Interviewer: The target is a transglycosylase SLT domain-containing protein from Gammaproteobacteria.

Target sequence: MSSDQPDPELRQALLSAVSESESFNDKFHAEVWLMDMSNRLQRYRKMKDNEVRLDLLRMVHQEATKAGLQPELVLSVIQVESAFDRFALSYVGAQGYMQVMPFWKNEIGRSEDNLMDTRTNLRYGCTILKHYLDREKGNLIRALARYNGSLGKTKYPEKVFKAWDKYWFVGN

Starting minibinder: MIDLKGITFDELAKELGVTEAELLQMILEKFNKDGANVIKVFYDDDDNTVTFDYADGTTTIKSFEETAERLLS

Predicted structure:
């Protein structure tokens, strides 16, 4: 919703991202969504580079939409899982933006897949979350708990919903 | 002998012949073998630092050079 024009470097990156955004209804919708989310995402230190930021947002929109997930939900999960740090590793081996466990390579991918690669990580994370959502017959609270390994508890789903409400929600 | 002065994450991974995930795993394992309770590690290529989150909820940030020296010691 900014009334100010972005700097020339940001504008160029936005134009490139919009031209490559096949998951959007049209280029106006793409520009509005990308600019809005770009403004919100800039608060993360890792997201100050325009091309890095817009490439991530385009990929999130593409992979979330392909899986039938709302992109804003996926952004909320990334925030909770890694705080938008691409090179994140947990002590149990969870990797990258969506903290994907390596065993998923045997389940839905290939052993040589690099889970630190952005698009690969997002595809895995969205596929896994969609799988759990289907398994829970659309119950998002239970699907998120499964994603985190805490089925029957609400702490993780509540973190995701708080992030969504506070940071990523798009009003109709 | 690897020259660690100013070394970056990508350079060390290449020298060791390991993936990005493997290098992070080696770092995490080294620190935890020494008694730290690290639950998550992050590399920041903008300032060449590594962030360590600990089980007690605290966080530290170290230069990658220092981290690499510790890893290979």
């Amino acid at each position: 919703m900014s009334s100010d024009q972005p700097d020339p470097e940001l504008r160029q990156a936005l134009l490139s991202a919009v031209s490559e955004s096949e998951s959007f209804n049209d280029k106006f919708h793409a520009e509005v969504w990308l600019m809005d989310m770009s403004n919100r995402l800039q608060r993360y230190r890792k997201m100050k580079d325009n091309e890095v930021r817009l490439d991530l947002l385009r990929m999130v929109h593409q992979e979330a939409t392909k899986a039938g997930l709302q992109p804003e939900l996926v952004l909320s999960v990334i925030q909770v899982e890694s705080a938008f740090d691409r090179f994140a590793l947990s002590y149990v081996g969870a990797q990258g933006y969506m903290q994907v466990m390596p065993f998923w390579k045997n389940e839905i991918g290939r052993s040589e897949d690099n889970l630190m690669d952005t698009r690969t990580n997002l595809r895995y994370g969205c596929t896994i979350l969609k799988h759990y959502l289907d398994r829970e017959k659309g119950n998002l609270i239970r699907a998120l708990a499964r994603y985190n390994g805490s089925l029957g508890k609400t702490k993780y789903p509540e973190k995701v919903f708080k992030a969504w409400d506070k940071y990523w929600f798009v009003g109709n | 002998m690897i020259d660690l002065k100013g070394i970056t994450f990508d350079e060390l991974a290449k020298e060791l012949g390991v993936t990005e995930a493997e290098l992070l795993q080696m770092i995490l394992e080294k620190f935890n073998k020494d008694g730290a309770n690290v639950i998550k590690v992050f590399y920041d290529d903008d300032d060449n630092t590594v962030t360590f989150d600990y089980a007690d909820g605290t966080t530290t940030i170290k230069s990658f050079e220092e981290t690499a020296e510790r890893l290979l010691s």

Designer: All structures here are computed rather than measured, so every binding effect is a prediction.

Interviewer: I'm tempted to drop the variant with leucine in place of binder Phe9. Would I miss a better binder?

Designer: No, drop it; predicted binding declines. In the first helix, leucine reaches target Phe87, where phenylalanine has no steady contact. However, binder Tyr43 loses its backbone hydrogen bond to that same residue, which may outweigh the gain.

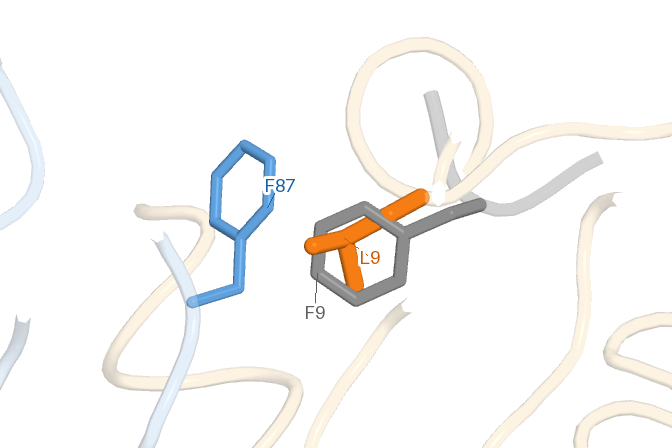
Leucine (orange) in place of binder Phe9 (gray), with target Phe87 (blue). Only one of the repeated predictions is pictured each time, with dashes for its possible hydrogen bonds; the text goes by what most predictions agree on, which may be fewer bonds.

Interviewer: Claim: isoleucine in place of Leu28, asparagine in place of Phe42 and proline in place of Asp45 make a better binder. Agree or disagree?

Designer: Agree; modelled binding improves, and this becomes the parent sequence. Isoleucine, in the second helix, keeps target Tyr91 and adds Leu89. Asparagine, on the first strand, trades packing against target Ser82 and Ala88 for a hydrogen bond to Asp85. The loop proline gains target Phe87, while binder Val41 stops packing against target Leu89. No single replacement can take the credit.

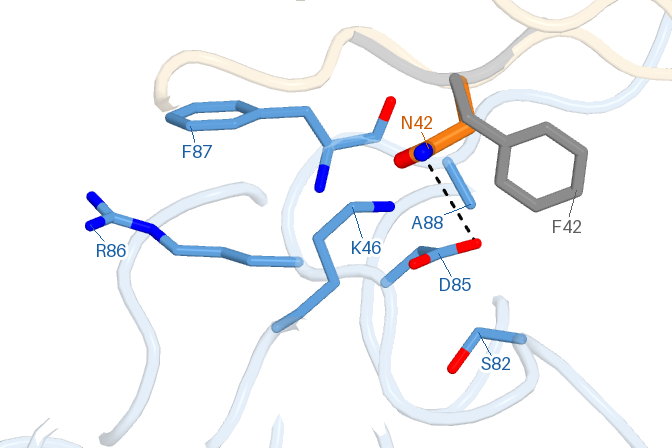
Asparagine in place of binder Phe42, with target Ser82, Asp85 and Ala88.

Interviewer: Does phenylalanine in place of binder Ala36, with valine in place of Asn42, leave binding unchanged?

Designer: Yes, it is predicted to be about the same, so the parent stays. Neither residue at loop position 36 steadily touches the target. Valine gives up the hydrogen bond but rests against target Asp85 and Ala88.

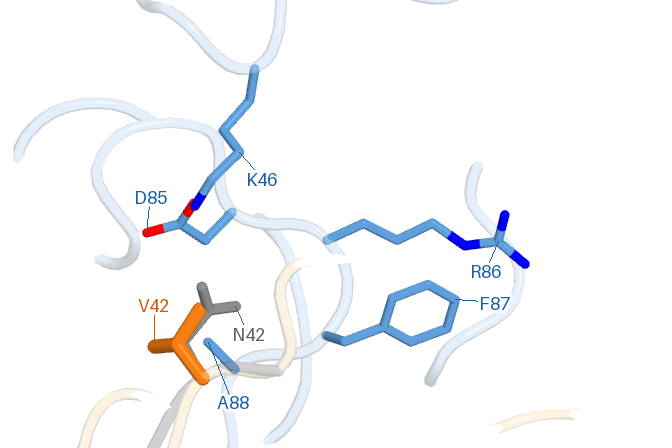
Valine in place of binder Asn42, with target Asp85 and Ala88.

Interviewer: Would I miss a better binder by dropping valine in place of Asn42 on its own?

Designer: Yes, keep it; computed binding improves, making this the parent sequence. Valine suits strands and adds contact with target Ala88, which may more than repay the lost hydrogen bond. Binder Phe36 apparently offsets that benefit in the previous variant, though the contacts don't show how.

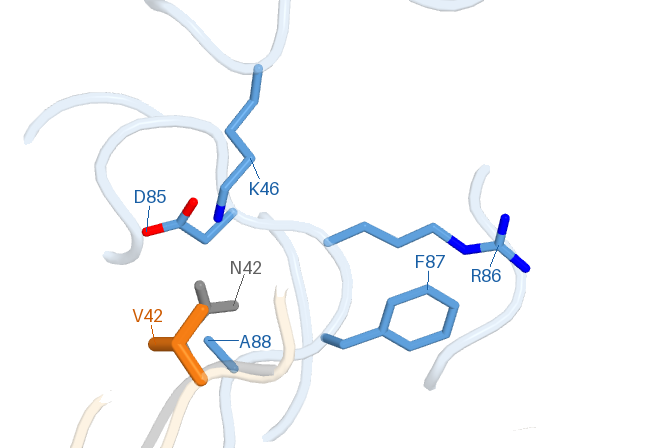
Valine in place of binder Asn42, beside target Asp85, Phe87 and Ala88.

Interviewer: Claim: aspartate in place of Ile28, with tyrosine in place of both Lys40 and Asp47, improves the binder. Agree?

Designer: Disagree; it is predicted to bind far worse, with no reliable placement on the target. In the parent, Ile28 touches target Leu89 and Tyr91, binder Lys40 hydrogen-bonds to target Glu81's backbone, and binder Asp47 pairs with target Arg45. Putting charge against a hydrophobic patch is one plausible cause.

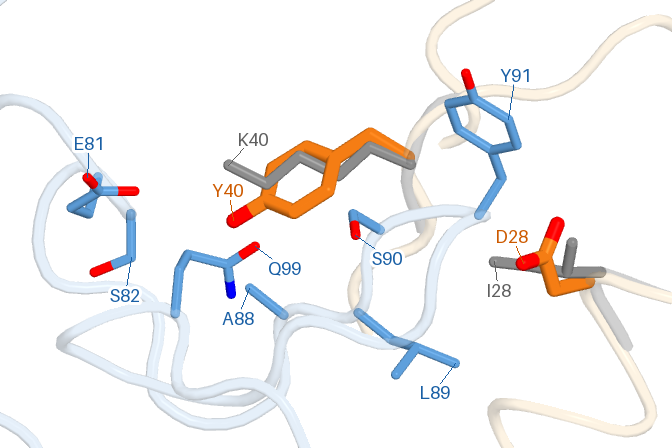
Tyrosine in place of binder Lys40 and aspartate in place of Ile28, overlaid on the parent's pose, with target Glu81, Leu89 and Tyr91.

Interviewer: Is binding unchanged with proline in place of binder Asp44 and phenylalanine in place of Asp47?

Designer: No, predicted binding falls sharply, and the binder's position is uncertain. Both aspartates form salt bridges with target Arg45, which neither replacement can do. Proline may also distort the strand.

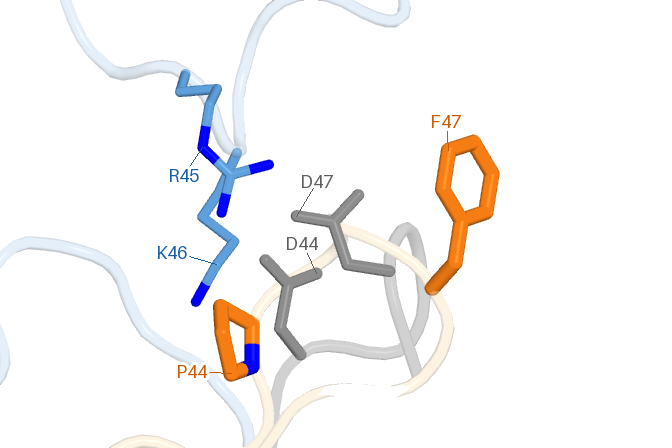
Proline in place of binder Asp44 and phenylalanine in place of Asp47, overlaid on the parent's pose, with target Arg45 and Lys46.

Interviewer: I'm tempted to skip tryptophan in place of binder Ile39 with phenylalanine in place of Pro45. Would I miss an improvement?

Designer: No, modelled binding declines steeply. Tryptophan keeps the backbone hydrogen bond and packing with target Tyr91, but phenylalanine loses proline's contact with target Phe87. That loss, a looser loop or tryptophan's bulk could be responsible.

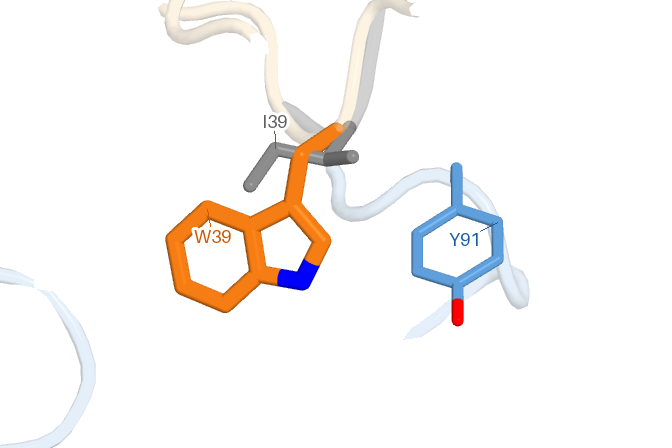
Tryptophan in place of binder Ile39, with target Tyr91.

Interviewer: Claim: phenylalanine in place of both Ala21 and Val41 gives a better binder. Agree?

Designer: Disagree; expected binding is far worse, and no dependable complex emerges. The parent's helical Ala21 sits against target Met116, and its Val41 shares a backbone hydrogen bond with target Leu89. Large rings may not fit at one or both sites.

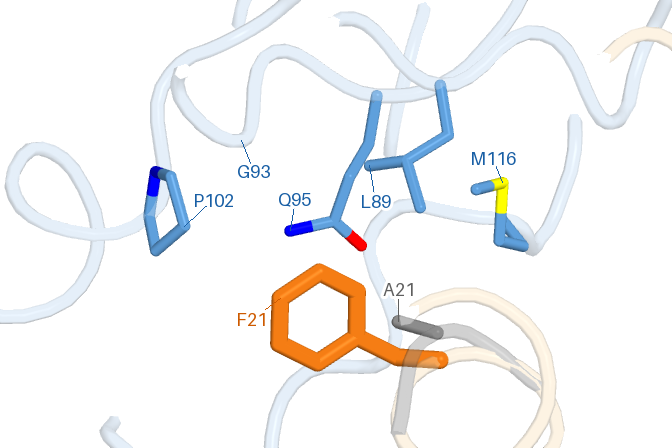
Phenylalanine in place of binder Ala21, with target Leu89 and Met116.

Interviewer: Does glutamate in place of binder Asp44 leave binding unchanged?

Designer: Yes, roughly, in the prediction. The salt bridge to target Arg45 and packing against Lys46 disappear, and the longer acid approaches the target's like-charged Asp85. These contacts don't explain why it is tolerated.

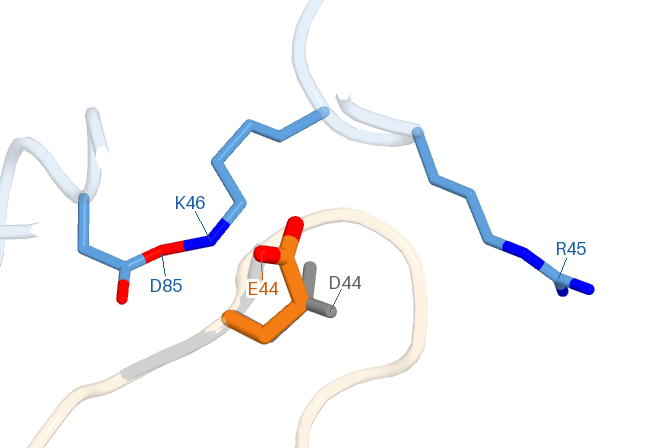
Glutamate in place of binder Asp44, with target Arg45, Lys46 and Asp85.

Interviewer: Would dropping glutamine in place of binder Phe9 cost me an improvement?

Designer: No, it is predicted to bind about the same. In this parent Phe9 does touch target Phe87, and glutamine preserves that contact, suggesting the ring is dispensable here. Binder Glu20 loses its packing against target Met116.

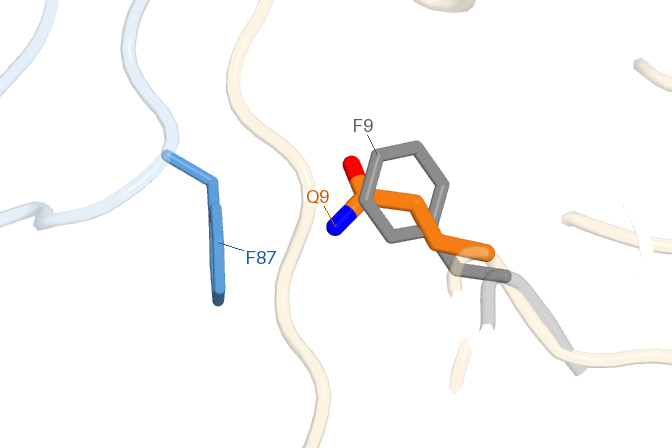
Glutamine in place of binder Phe9, with target Phe87.

Interviewer: Claim: glutamate in place of binder Val41 beats the parent sequence. Agree or disagree?

Designer: Disagree; computed binding is far worse. Glutamate keeps the backbone hydrogen bond to target Leu89 and also lies against it, while binder Ile28 loses contact with that leucine. A charge probably sits poorly in this hydrophobic cluster.

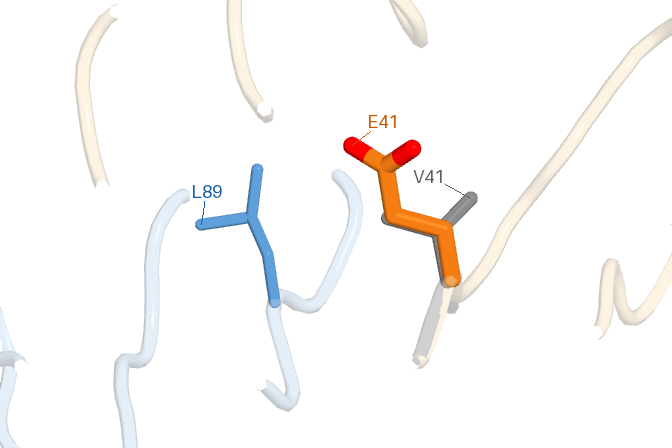
Glutamate in place of binder Val41, with target Leu89.

Interviewer: Does methionine in place of binder Ile39, with threonine in place of Asp47, leave binding unchanged?

Designer: No, predicted binding goes up, and both enter the parent sequence. Methionine retains the backbone hydrogen bond and packing with target Tyr91. Threonine loses the salt bridge and only grazes target Arg45. Flexible methionine might fit the ring better, but the contacts don't establish which replacement helps.

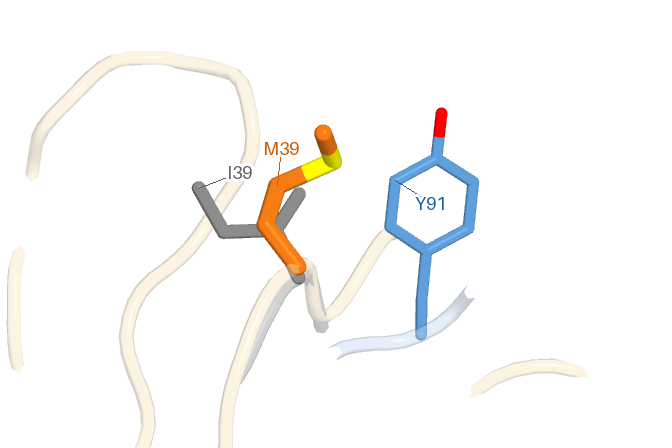
Methionine in place of binder Ile39, with target Tyr91.

Interviewer: I'm inclined to drop histidine in place of binder Tyr43. Would I miss a better binder?

Designer: No, drop it; modelled binding is far weaker. Histidine keeps the backbone hydrogen bond to target Phe87 but loses the packing against it. Binder Glu20 also lets go of target Asn114 and Met116. Tyrosine's larger ring may brace this whole region.

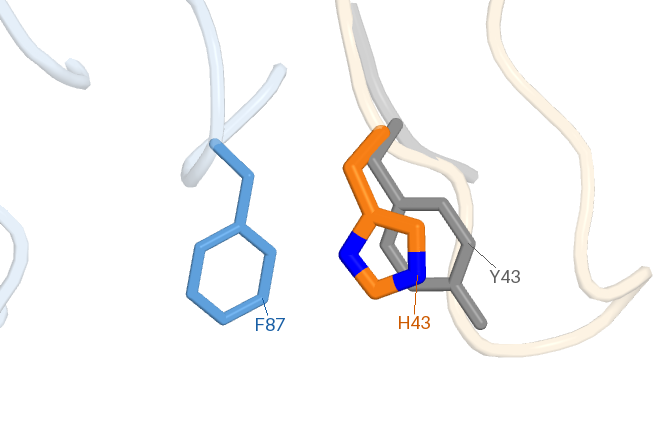
Histidine in place of binder Tyr43, with target Phe87.

Interviewer: Claim: aspartate in place of Met39 and serine in place of Val42 improve the binder. Agree?

Designer: Disagree; predicted binding is worse. Aspartate still meets target Tyr91, and serine still meets target Asp85 and Ala88. Target Leu89 gains contact with binder Lys40 but loses binder Ile28. Small polar side chains may offer poorer packing and less support for the strand.

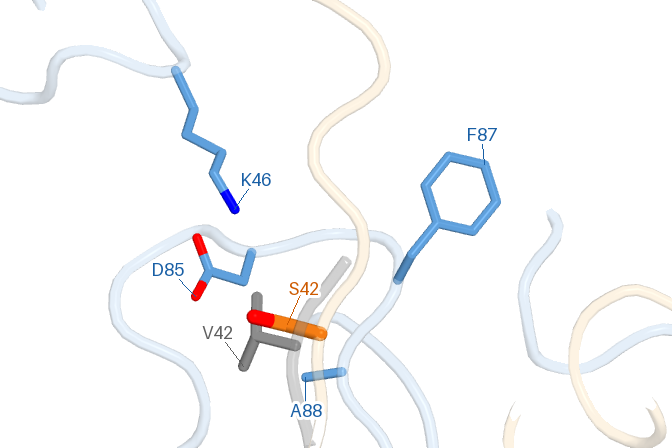
Serine in place of binder Val42, with target Asp85 and Ala88.

Interviewer: Is binding unchanged with asparagine in place of binder Gly6, aspartate in place of Glu20 and leucine in place of Met39?

Designer: No, computed binding goes down. Loop position 6 has no steady target contact either way, and leucine keeps target Tyr91. Aspartate still touches target Phe87 and Met116 but loses the hydrogen bond to Asn114. Its shorter reach is a plausible cause, though it isn't isolated.

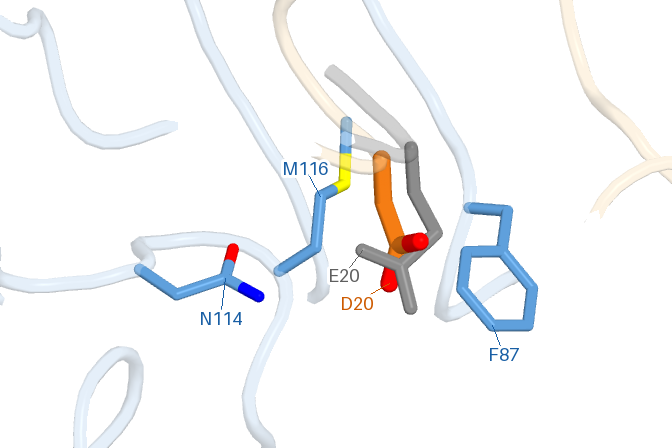
Aspartate in place of binder Glu20, with target Phe87, Asn114 and Met116.

Interviewer: If I drop methionine in place of binder Ile28 with threonine in place of Lys40, do I miss an improvement?

Designer: No, expected binding is about equal. Methionine adds target Ser90 to its neighbours Leu89 and Tyr91. Threonine loses the hydrogen bond to target Glu81 and only brushes Leu89 and Ser90. The gain and loss may cancel.

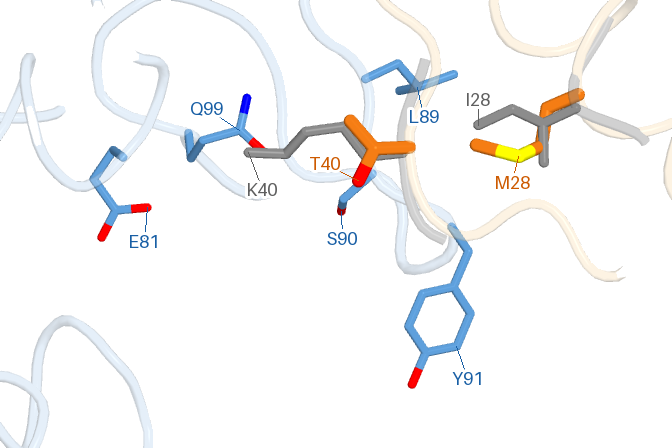
Methionine in place of binder Ile28 and threonine in place of Lys40, with target Glu81, Leu89, Ser90 and Tyr91.

Interviewer: Which variant comes out best overall?

Designer: The binder carrying Ile28, Met39, Val42, Pro45 and Thr47. It is predicted to bind far better than the start, with a confidently modelled interface.

Its sequence: MIDLKGITFDELAKELGVTEAELLQMIIEKFNKDGANVMKVVYDPDTNTVTFDYADGTTTIKSFEETAERLLS

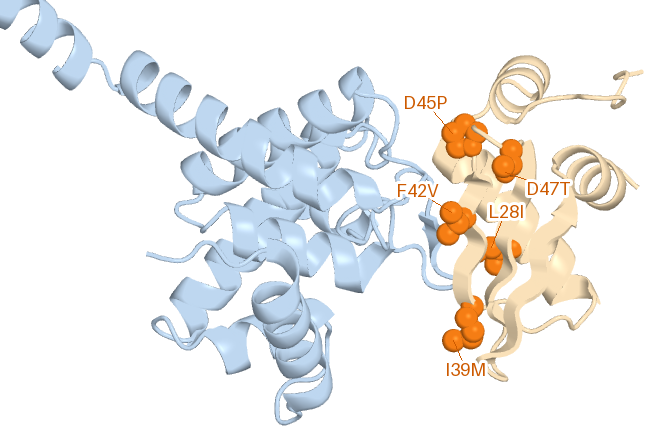
The final complex, with the target pale blue, the binder pale orange and side chains that differ from the start as orange spheres.

Interviewer: What does this target want from a binder?

Designer: The predictions favor a strand whose positions 39, 41 and 43 pair with the backbone of target Tyr91, Leu89 and Phe87. On the binder, they favor methionine at 39, compact valines at 41 and 42, tyrosine at 43 and proline at 45, though the methionine and proline are only judged alongside other replacements.

In the binder's second helix, they favor hydrophobic residues at 24 and 28 over the same patch, a small residue at 21 against target Met116, and glutamate at 20 to reach target Asn114. Either salt bridge to target Arg45 appears dispensable alone. The predictions argue most directly against glutamate at binder position 41 and histidine at 43. Less certainly, they disfavor charge at 28 or 39, bulky rings at 21, 39, 41 or 45, and removing the acids at 44 and 47 together.